Q: The target is the HMA domain of mercuric reductase from Pseudomonas fluorescens: MTEITVNGMTCTSCATHVKDALEKIPGVNAAVVSYPESRAQVMADTAVSHNQLLAAIAALGYQGS

The starting binder is an antibody Fv, with its heavy chain (HC) and light chain (LC) each numbered sequentially: VH: EVQLVESGGDLVKPGGSLKLSCAASRFTFSNYNMSWVRQTPDKRLEWVATIITVENITYYPDSVKGRFTISRDNAKNTLYLQMSSLRSEDTAMYYCARFAQMLLDYWGQGTSVTVSS VL: DVVMTQTPLSLPVSLGDQASISCRSSQSQLDSDGGPMVHWYLQKPGQSPKVLMYKVSNRASGVSDRFSGSGSGTDFTLKISRVEAEDLGVYFCSQVEVVSTTFGAGTKLELK

Structure prediction before any mutation:
């Protein structure tokens, strides 16, 4: 499981879009995204790189770290 | 307030090339995704390119993929659009815009490109 | 791909009228708890587009409370309670899918 801080989310809709974007990455099994905690918890195959996760978050205009 | 100023629009012949620039100021340019959006003569708006902050990954619709290249120089606070193999349907006003939180939140004033034989 | 259909394309009004503009998406926007990423832009004569409403119902900074947005699923509406001269121009709805934006054809709000 990989934990990512996600800045820029201002509502639960933001969290849903982040979850959907992460789960579309081949090899991502599930993502739990929390707006109040500014956090994504991602369960993914070892072939999924950290930069792939960060790029998916960035593509929506949020900031992952 | 965010400021975006486009330049480089011109008259070009079909098959030609042109490079547009967008000067950004009054925000931390390197922290934001940037986009180009065009407005055709019939006033329709069409997204044409985005560059994101992670590894400068780029995205394009099929209508321009392979012909247009978005790029940025963060040291100069400048966004670019390199256009090649231009067609008459590429005639438009080209806007630079900032893309944050799934929204094109600030737009420049545009630069005009005309592709005509 | 998503198509955003606006009606009407031209909306003649008198100052003080209520105005209503419709936007319909070819795909449902029901898969989000917080609402769809549907936005409205206003392009005043001689200017570039500017954000008016974001995430269906939120007014951008400096936008009068005369504007309201609503909708869900495929149907979205922008309303102006009392049209003023500064409201004239072309209204565009839009939808965002990840990084891409699709715009409606626009509705020109103009004096009778």
């Amino acid at each position: 499981m990989t934990e990512i801080t996600v800045n820029g989310m201002t509502c639960t809709s933001c969290a849903t879009h982040v979850k959907d974007a992460l789960e579309k990455i081949p090899g991502v099994n599930a993502a739990v995204v929390s707006y109040p905690e500014s956090r994504a918890q991602v369960m993914a195959d070892t072939a999924v790189s950290h930069n792939q996760l960060l790029a998916a978050i960035a593509a929506l205009g949020y900031q992952g770290s | 307030e965010v400021q975006l100023v486009e330049s480089g629009g011109d008259l070009v012949k079909p098959g030609g090339s042109l490079k547009l620039s967008c000067a950004a100021s009054r925000f931390t340019f390197s922290n934001y995704n940037m986009s180009w959006v065009r407005q055709t003569p019939d006033k329709r708006l069409e997204w044409v390119a985005t560059i994101i902050t992670v590894e400068n990954i780029t995205y394009y619709p099929d209508s321009v993929k392979g012909r247009f290249t978005i790029s940025r120089d963060n040291a100069k606070n400048t966004l670019y659009l390199q256009m090649s193999s231009l067609r008459s349907e590429d005639t438009a006003m080209y806007y630079c815009a900032r893309f944050a939180q799934m929204l094109l939140d600030y737009w420049g004033q545009g630069t005009s490109v005309t592709v005509s034989s | 791909d998503v198509v955003m259909t606006q009606t009407p394309l031209s909306l003649p009004v008198s100052l003080g009228d209520q105005a209503s503009i419709s936007c319909r998406s070819s795909q449902s926007q029901l898969d989000s708890d917080g609402g769809p990423m549907v936005h409205w832009y206003l392009q005043k004569p001689g200017q570039s587009p500017k954000v008016l409403m974001y995430k269906v119902s939120n007014r951008a900074s400096g936008v009068s409370d005369r504007f309201s947005g609503s909708g869900s699923g495929t149907d979205f509406t922008l309303k102006i309670s009392r049209v003023e001269a500064e409201d004239l121009g072309v209204y565009f709805c839009s939808q965002v899918e990840v990084v891409s934006t699709t715009f409606g054809a626009g509705t020109k709000l103009e004096l009778k």

Where do they meet?

A: Mainly on the target's helices and adjoining loops. The HC faces the target stretch from Asn51 to Tyr62, while the LC reaches target Cys11, Ser13, His17 and Leu60. All structures and binding outcomes here are computed, not measured. Each step edits the baseline, the best design so far.

Q: HC Tyr59 only grazes target Ala59. Consider HC Tyr59Phe. Does it raise, lower or preserve predicted binding?

A: Lowers it. Phe59 has no lasting contact with the target. The missing hydroxyl may matter, but so faint a contact hardly explains the drop.

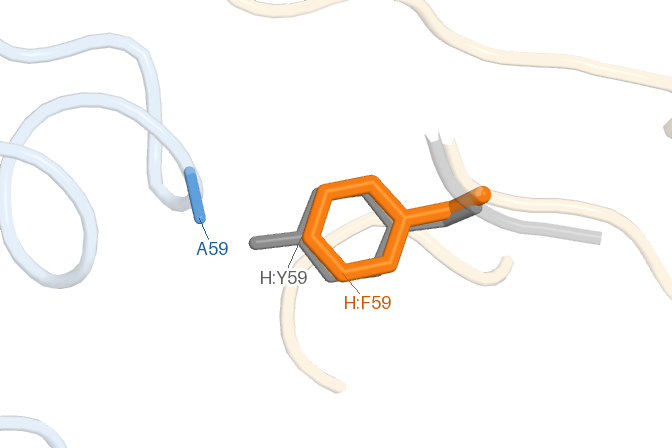
HC Tyr59Phe beside target Ala59, with the old side chain gray, the new one orange and target residues blue. Only one of the repeated predictions is pictured each time, with dashes for its possible hydrogen bonds; some don't hold up in repeat predictions, and the text doesn't count them.

Q: HC Asn33 hydrogen-bonds to the backbone of target Ala58. Can HC Asn33Leu out-bind the baseline?

A: No, it is predicted to fall far short, and the complex cannot be placed reliably. Leucine's side chain cannot hydrogen-bond, so it probably leaves that backbone without a partner.

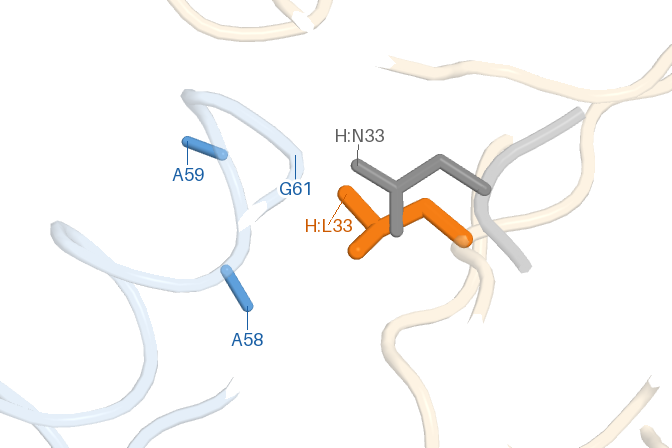
HC Asn33Leu with target Ala58, Ala59 and Gly61.

Q: HC Val54 rests against target Leu54, Ala55 and Ala58, and the backbone of LC Gly35 hydrogen-bonds to target Ser13. Would HC Val54Tyr/LC Gly35Ser tighten or loosen the modelled grip?

A: Loosen it. Tyr54 keeps valine's contacts and bonds to target Asn51, while Ser35 bonds to target His17 instead of Ser13. HC Asn33 gains a bond to the target Ala59 backbone, but HC Glu55, Phe99 and Gln101 lose contacts with target Asn51, Leu60 and Gly61, respectively. The bulky ring may shift the binder, though either edit could be responsible.

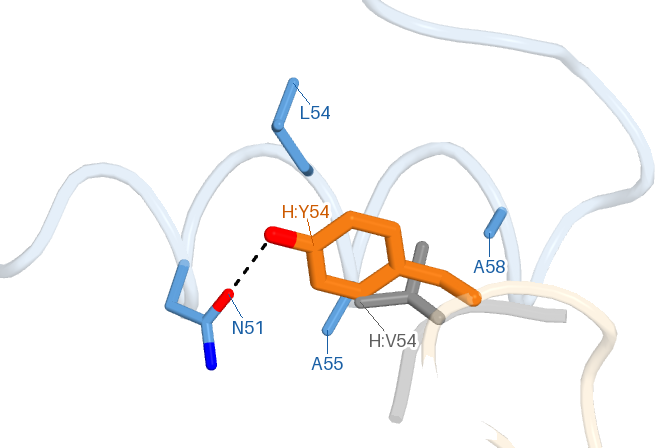
HC Val54Tyr with target Asn51, Leu54, Ala55 and Ala58.

Q: LC Val99 just brushes target Ala59. What does LC Val99Leu do to predicted binding?

A: Lowers it. Leu99 does press against Ala59, and HC Phe99 and Gln101 gain contacts with target Gly61 and Gly8. These additions do not explain the loss, and show that more contact need not mean a better design.

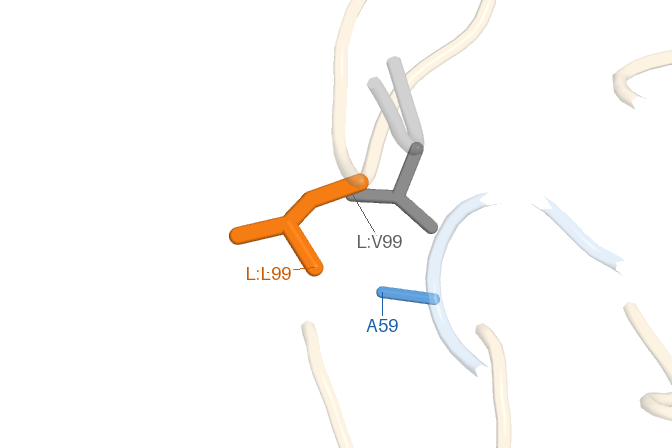
LC Val99Leu beside target Ala59.

Q: HC Met34 has no lasting target contact, and HC Thr53 skims target Ala58. Can HC Met34Ile/Thr53Ser beat the baseline?

A: No, the prediction is roughly a tie. Ile34 stays off the target and Ser53 still skims Ala58, although HC Gln101 picks up target Gly8. These conservative swaps seem to change little, and neither is kept.

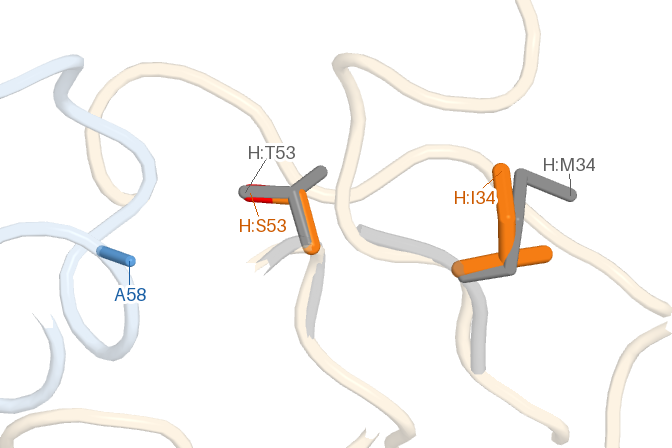
HC Met34Ile/Thr53Ser near target Ala58.

Q: HC Val54 lies against target Leu54, Ala55 and Ala58. Would HC Val54Leu tighten or loosen the grip?

A: Loosen it sharply, by the prediction, with no dependable binding geometry. Leucine is also hydrophobic, but it is longer and branches farther out. It may not fit where compact valine meets the helix.

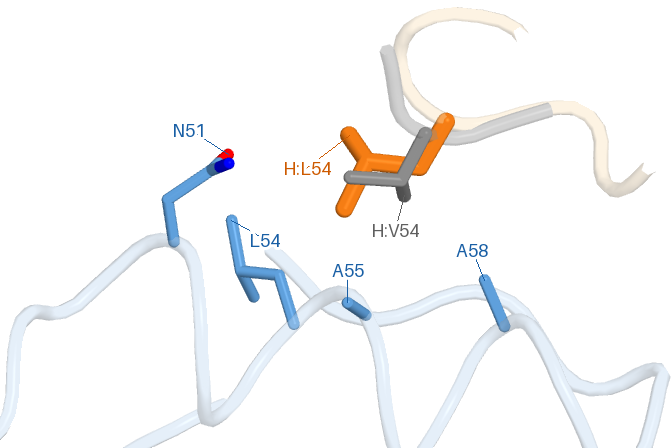
HC Val54Leu with target Asn51, Leu54, Ala55 and Ala58.

Q: HC Asn33 bonds to the target Ala58 backbone, and LC Gly35 to target Ser13. Consider HC Asn33Ser/LC Gly35Asp. Does predicted binding rise, fall or hold?

A: It rises, and this becomes the baseline. Ser33 keeps the Ala58 bond, and the Asp35 backbone bonds to both target Ser13 and His17. LC Val99 gains a backbone bond to target Ala59, and HC Phe99 and Gln101 reach target Gly61 and Gly8. HC Ile52 and Val54 let go of target Ala59 and Ala58. A shorter polar residue at HC 33 may let the loops settle differently, but neither edit can take sole credit.

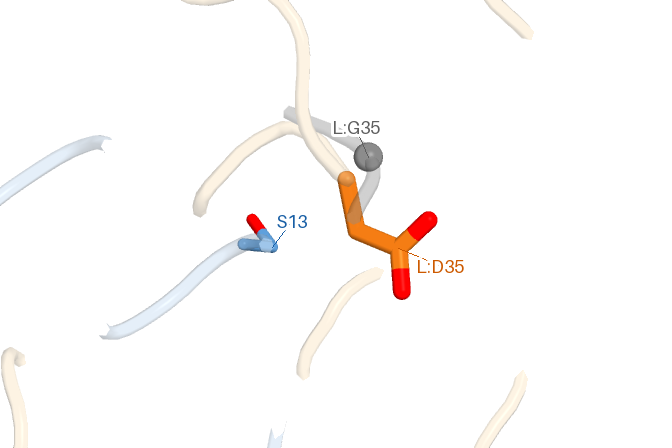
LC Gly35Asp beside target Ser13.

Q: HC Ser33 now holds the target Ala58 backbone. Can HC Ser33Thr out-bind this baseline?

A: Yes, it is predicted to, and it is carried forward. Thr33 keeps the hydrogen bond, although HC Asn31 loses a backbone bond to target Gln63. The contacts show no clear cause; threonine's methyl group may steady the hydroxyl or fill a small gap.

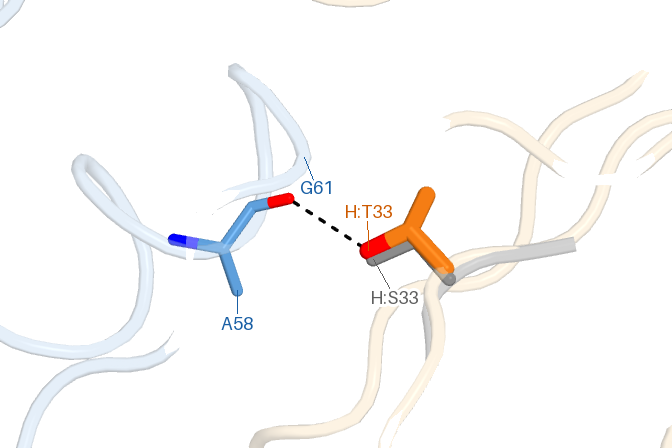
HC Ser33Thr with target Ala58 and Gly61.

Q: HC Thr53 makes only glancing contact with target Ala58. Would HC Thr53Tyr tighten or loosen the computed grip?

A: Tighten it, so Tyr53 joins the baseline. It lies against Ala58 and hydrogen-bonds to the backbone of target Tyr62 and Gly64, while HC Asn31 regains target Gln63. Tyrosine probably suits this spot because its ring covers nonpolar surface and carries a hydroxyl to backbone that threonine or serine cannot reach.

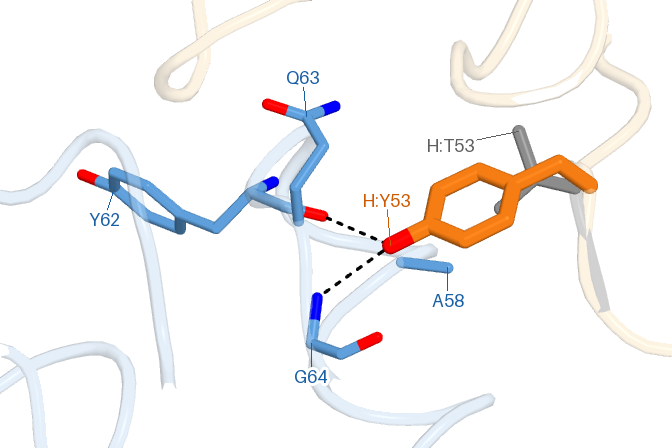
HC Thr53Tyr with target Ala58, Tyr62, Gln63 and Gly64.

Q: HC Ile57 grazes target Ala55, and LC Asp31 sits near the similarly charged target Asp20. How does HC Ile57Leu/LC Asp31Trp affect predicted binding?

A: It roughly preserves it, and the baseline stands. Leu57 still only grazes Ala55. Trp31 removes the like-charge pairing and leans on target His17, Asp20 and Leu60. The contacts do not reveal why this brings no gain, though covering a charged group with a ring may carry its own cost.

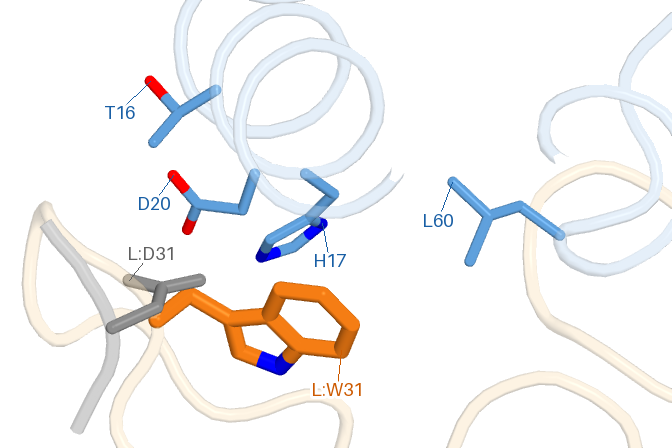
LC Asp31Trp with target Thr16, His17, Asp20 and Leu60.

Q: In the current baseline, HC Val54 touches target Asn51, Leu54 and Ala55. Can HC Val54Leu out-bind it in this setting?

A: No, it again falls far short in the prediction. Leu54 retains only target Leu54. HC Tyr53 and Tyr59 gain target Gln63 and Ala59, but HC Tyr32 loses its contact with Gln63, and LC Asp35 no longer rests on target Ser13. LC Asp31 also leaves target Asp20. Changes across both chains suggest that the longer side chain displaces the binder.

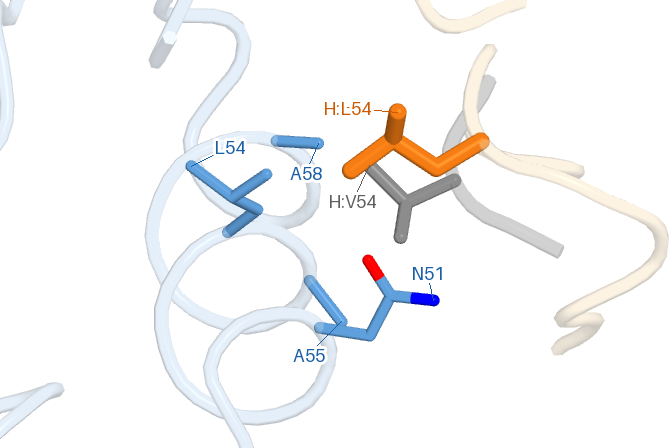
HC Val54Leu with target Asn51, Leu54, Ala55 and Ala58.

Q: HC Ile52 covers target Ala55, Ala58 and Ala59, while LC Val38 has no lasting target contact. Would HC Ile52Leu/LC Val38Phe tighten or loosen the grip?

A: Tighten it, according to the model, and both edits are kept. Leu52 covers the same alanines, and Phe38 stays off the target. HC Val54 trades target Asn51 for Ala58. LC Ser32 and the LC Asp33 backbone engage target Asp20, while LC Asp31 moves away from it. Leucine may fit the alanines better, or phenylalanine may reposition its loop from within; the effects cannot be separated.

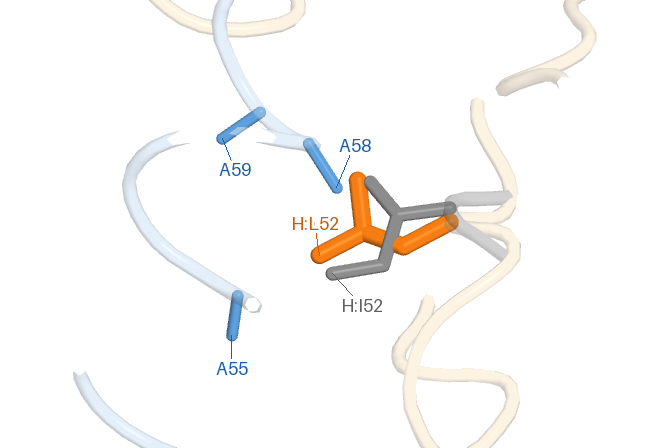
HC Ile52Leu with target Ala55, Ala58 and Ala59.

Q: The HC Asn31 backbone bonds to target Gln63, and HC Phe99 lies against target Leu60 and Gly61. Consider HC Asn31Asp/Phe99Tyr. Does it raise, lower or preserve predicted binding?

A: Lowers it. Asp31 keeps its bond. Tyr99 keeps the ring contacts and bonds to the target Ala59 backbone, but LC Val99 loses its own bond there. The hydroxyl may simply displace an existing partner, though the new charge at HC 31 could also contribute.

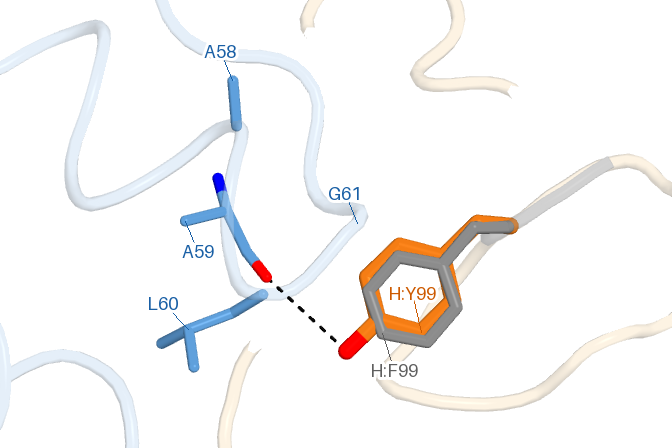
HC Phe99Tyr with target Ala58, Ala59, Leu60 and Gly61.

Q: HC Glu55 touches and hydrogen-bonds to target Asn51, and HC Ile57 brushes target Ala55. Can HC Glu55Gln/Ile57Arg outdo the baseline?

A: No, they are predicted to be about level, so neither edit stays. Gln55 touches Asn51 without the hydrogen bond, while Arg57 lies more fully against Ala55. Loss and gain may cancel, or this edge may matter little.

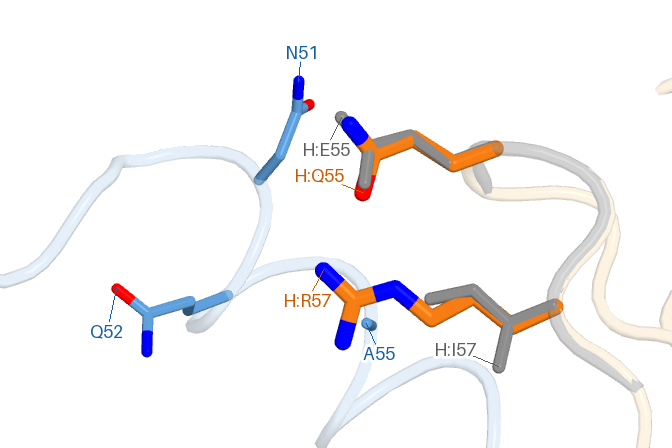
HC Glu55Gln/Ile57Arg with target Asn51, Gln52 and Ala55.

Q: HC Phe99 sits against target Leu60 and Gly61. Would HC Phe99Arg tighten or loosen the predicted grip?

A: Loosen it greatly. Arg99 only skims target Ala59 and Gly61. HC Val54 regains target Asn51, but HC Gln101 loses target Gly8, and LC Ser32 and Asp33 lose contacts with target Asp20. A flexible, charged side chain is probably a poor substitute for a nonpolar ring against leucine.

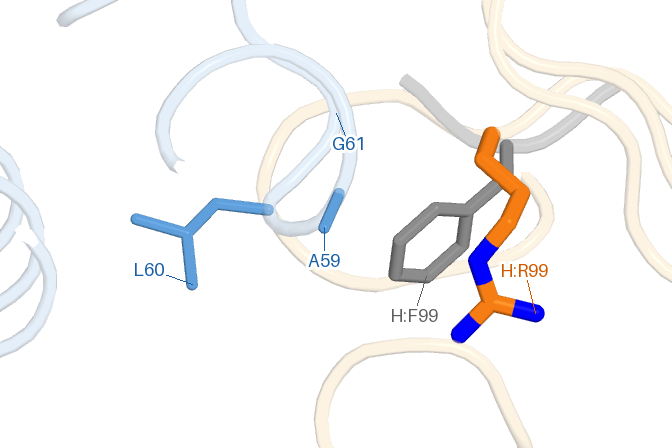
HC Phe99Arg with target Ala59, Leu60 and Gly61.

Q: HC Leu52 covers target Ala55, Ala58 and Ala59, and LC Lys55 hydrogen-bonds to target Thr10. What does HC Leu52Ile/LC Lys55Ser do to predicted binding?

A: Lowers it. Ile52 touches the same alanines, but Ser55, presumably too short, loses the target. HC Val54 shifts from target Ala58 to Asn51, and LC Val99 loses its bond to target Ala59. Either edit could account for the drop.

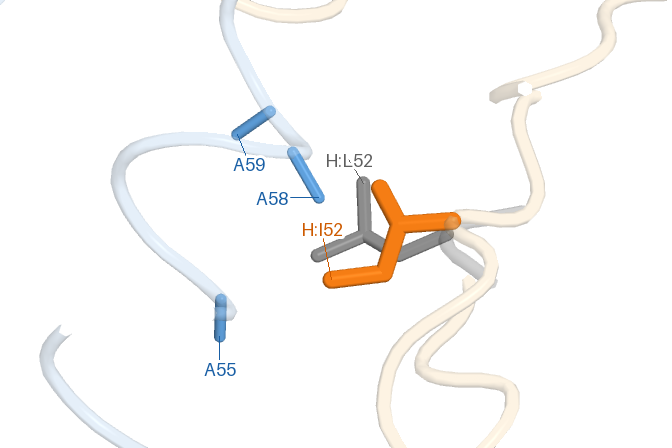
HC Leu52Ile with target Ala55, Ala58 and Ala59.

Q: Which design comes out best overall?

A: The one carrying HC Asn33Thr/Ile52Leu/Thr53Tyr and LC Gly35Asp/Val38Phe. It is predicted to bind far better than the start, with a confidently modelled interface.

Its sequence is: VH: EVQLVESGGDLVKPGGSLKLSCAASRFTFSNYTMSWVRQTPDKRLEWVATILYVENITYYPDSVKGRFTISRDNAKNTLYLQMSSLRSEDTAMYYCARFAQMLLDYWGQGTSVTVSS VL: DVVMTQTPLSLPVSLGDQASISCRSSQSQLDSDGDPMFHWYLQKPGQSPKVLMYKVSNRASGVSDRFSGSGSGTDFTLKISRVEAEDLGVYFCSQVEVVSTTFGAGTKLELK

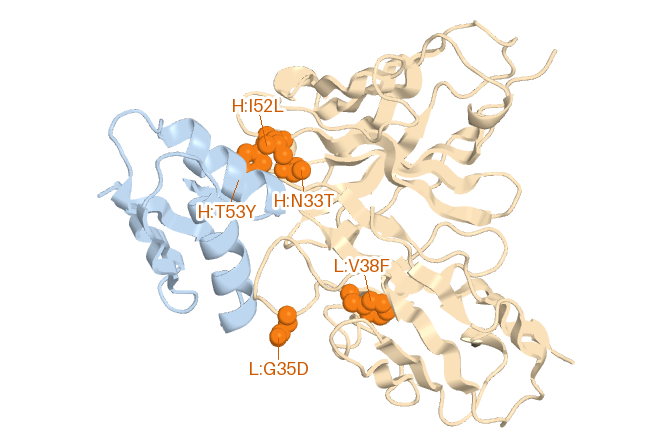
The whole final complex, with the target pale blue, the binder pale orange and side chains that differ from the start as orange spheres.

Q: What does this target want from a binder?

A: The predictions favor close-fitting nonpolar side chains on its alanines and leucines, with hydrogen bonds to the neighboring backbone. HC 33 does best with a small polar residue, especially threonine, bonding to target Ala58. HC Tyr53 reaches the backbone of target Tyr62 and Gly64. HC 54 favors compact valine, and HC 99 phenylalanine against target Leu60. Leucine at HC 52 covers the alanines, though its advantage appears only alongside other edits.

HC Gln101 and Met102, never varied, bond to the backbone of target Gly61 and Leu60. On the other chain, the best design uses LC Ser32, Asp33 and Asp35 along target Ser13, His17 and Asp20, LC Lys55 at target Thr10, and LC Val99 at target Ala59.

The predictions argue most strongly against leucine at HC 33 or 54 and arginine at HC 99, and also disfavor phenylalanine at HC 59 and leucine at LC 99. Added bulk or an extra hydrogen bond is expected to help only where the surrounding fit can accommodate it.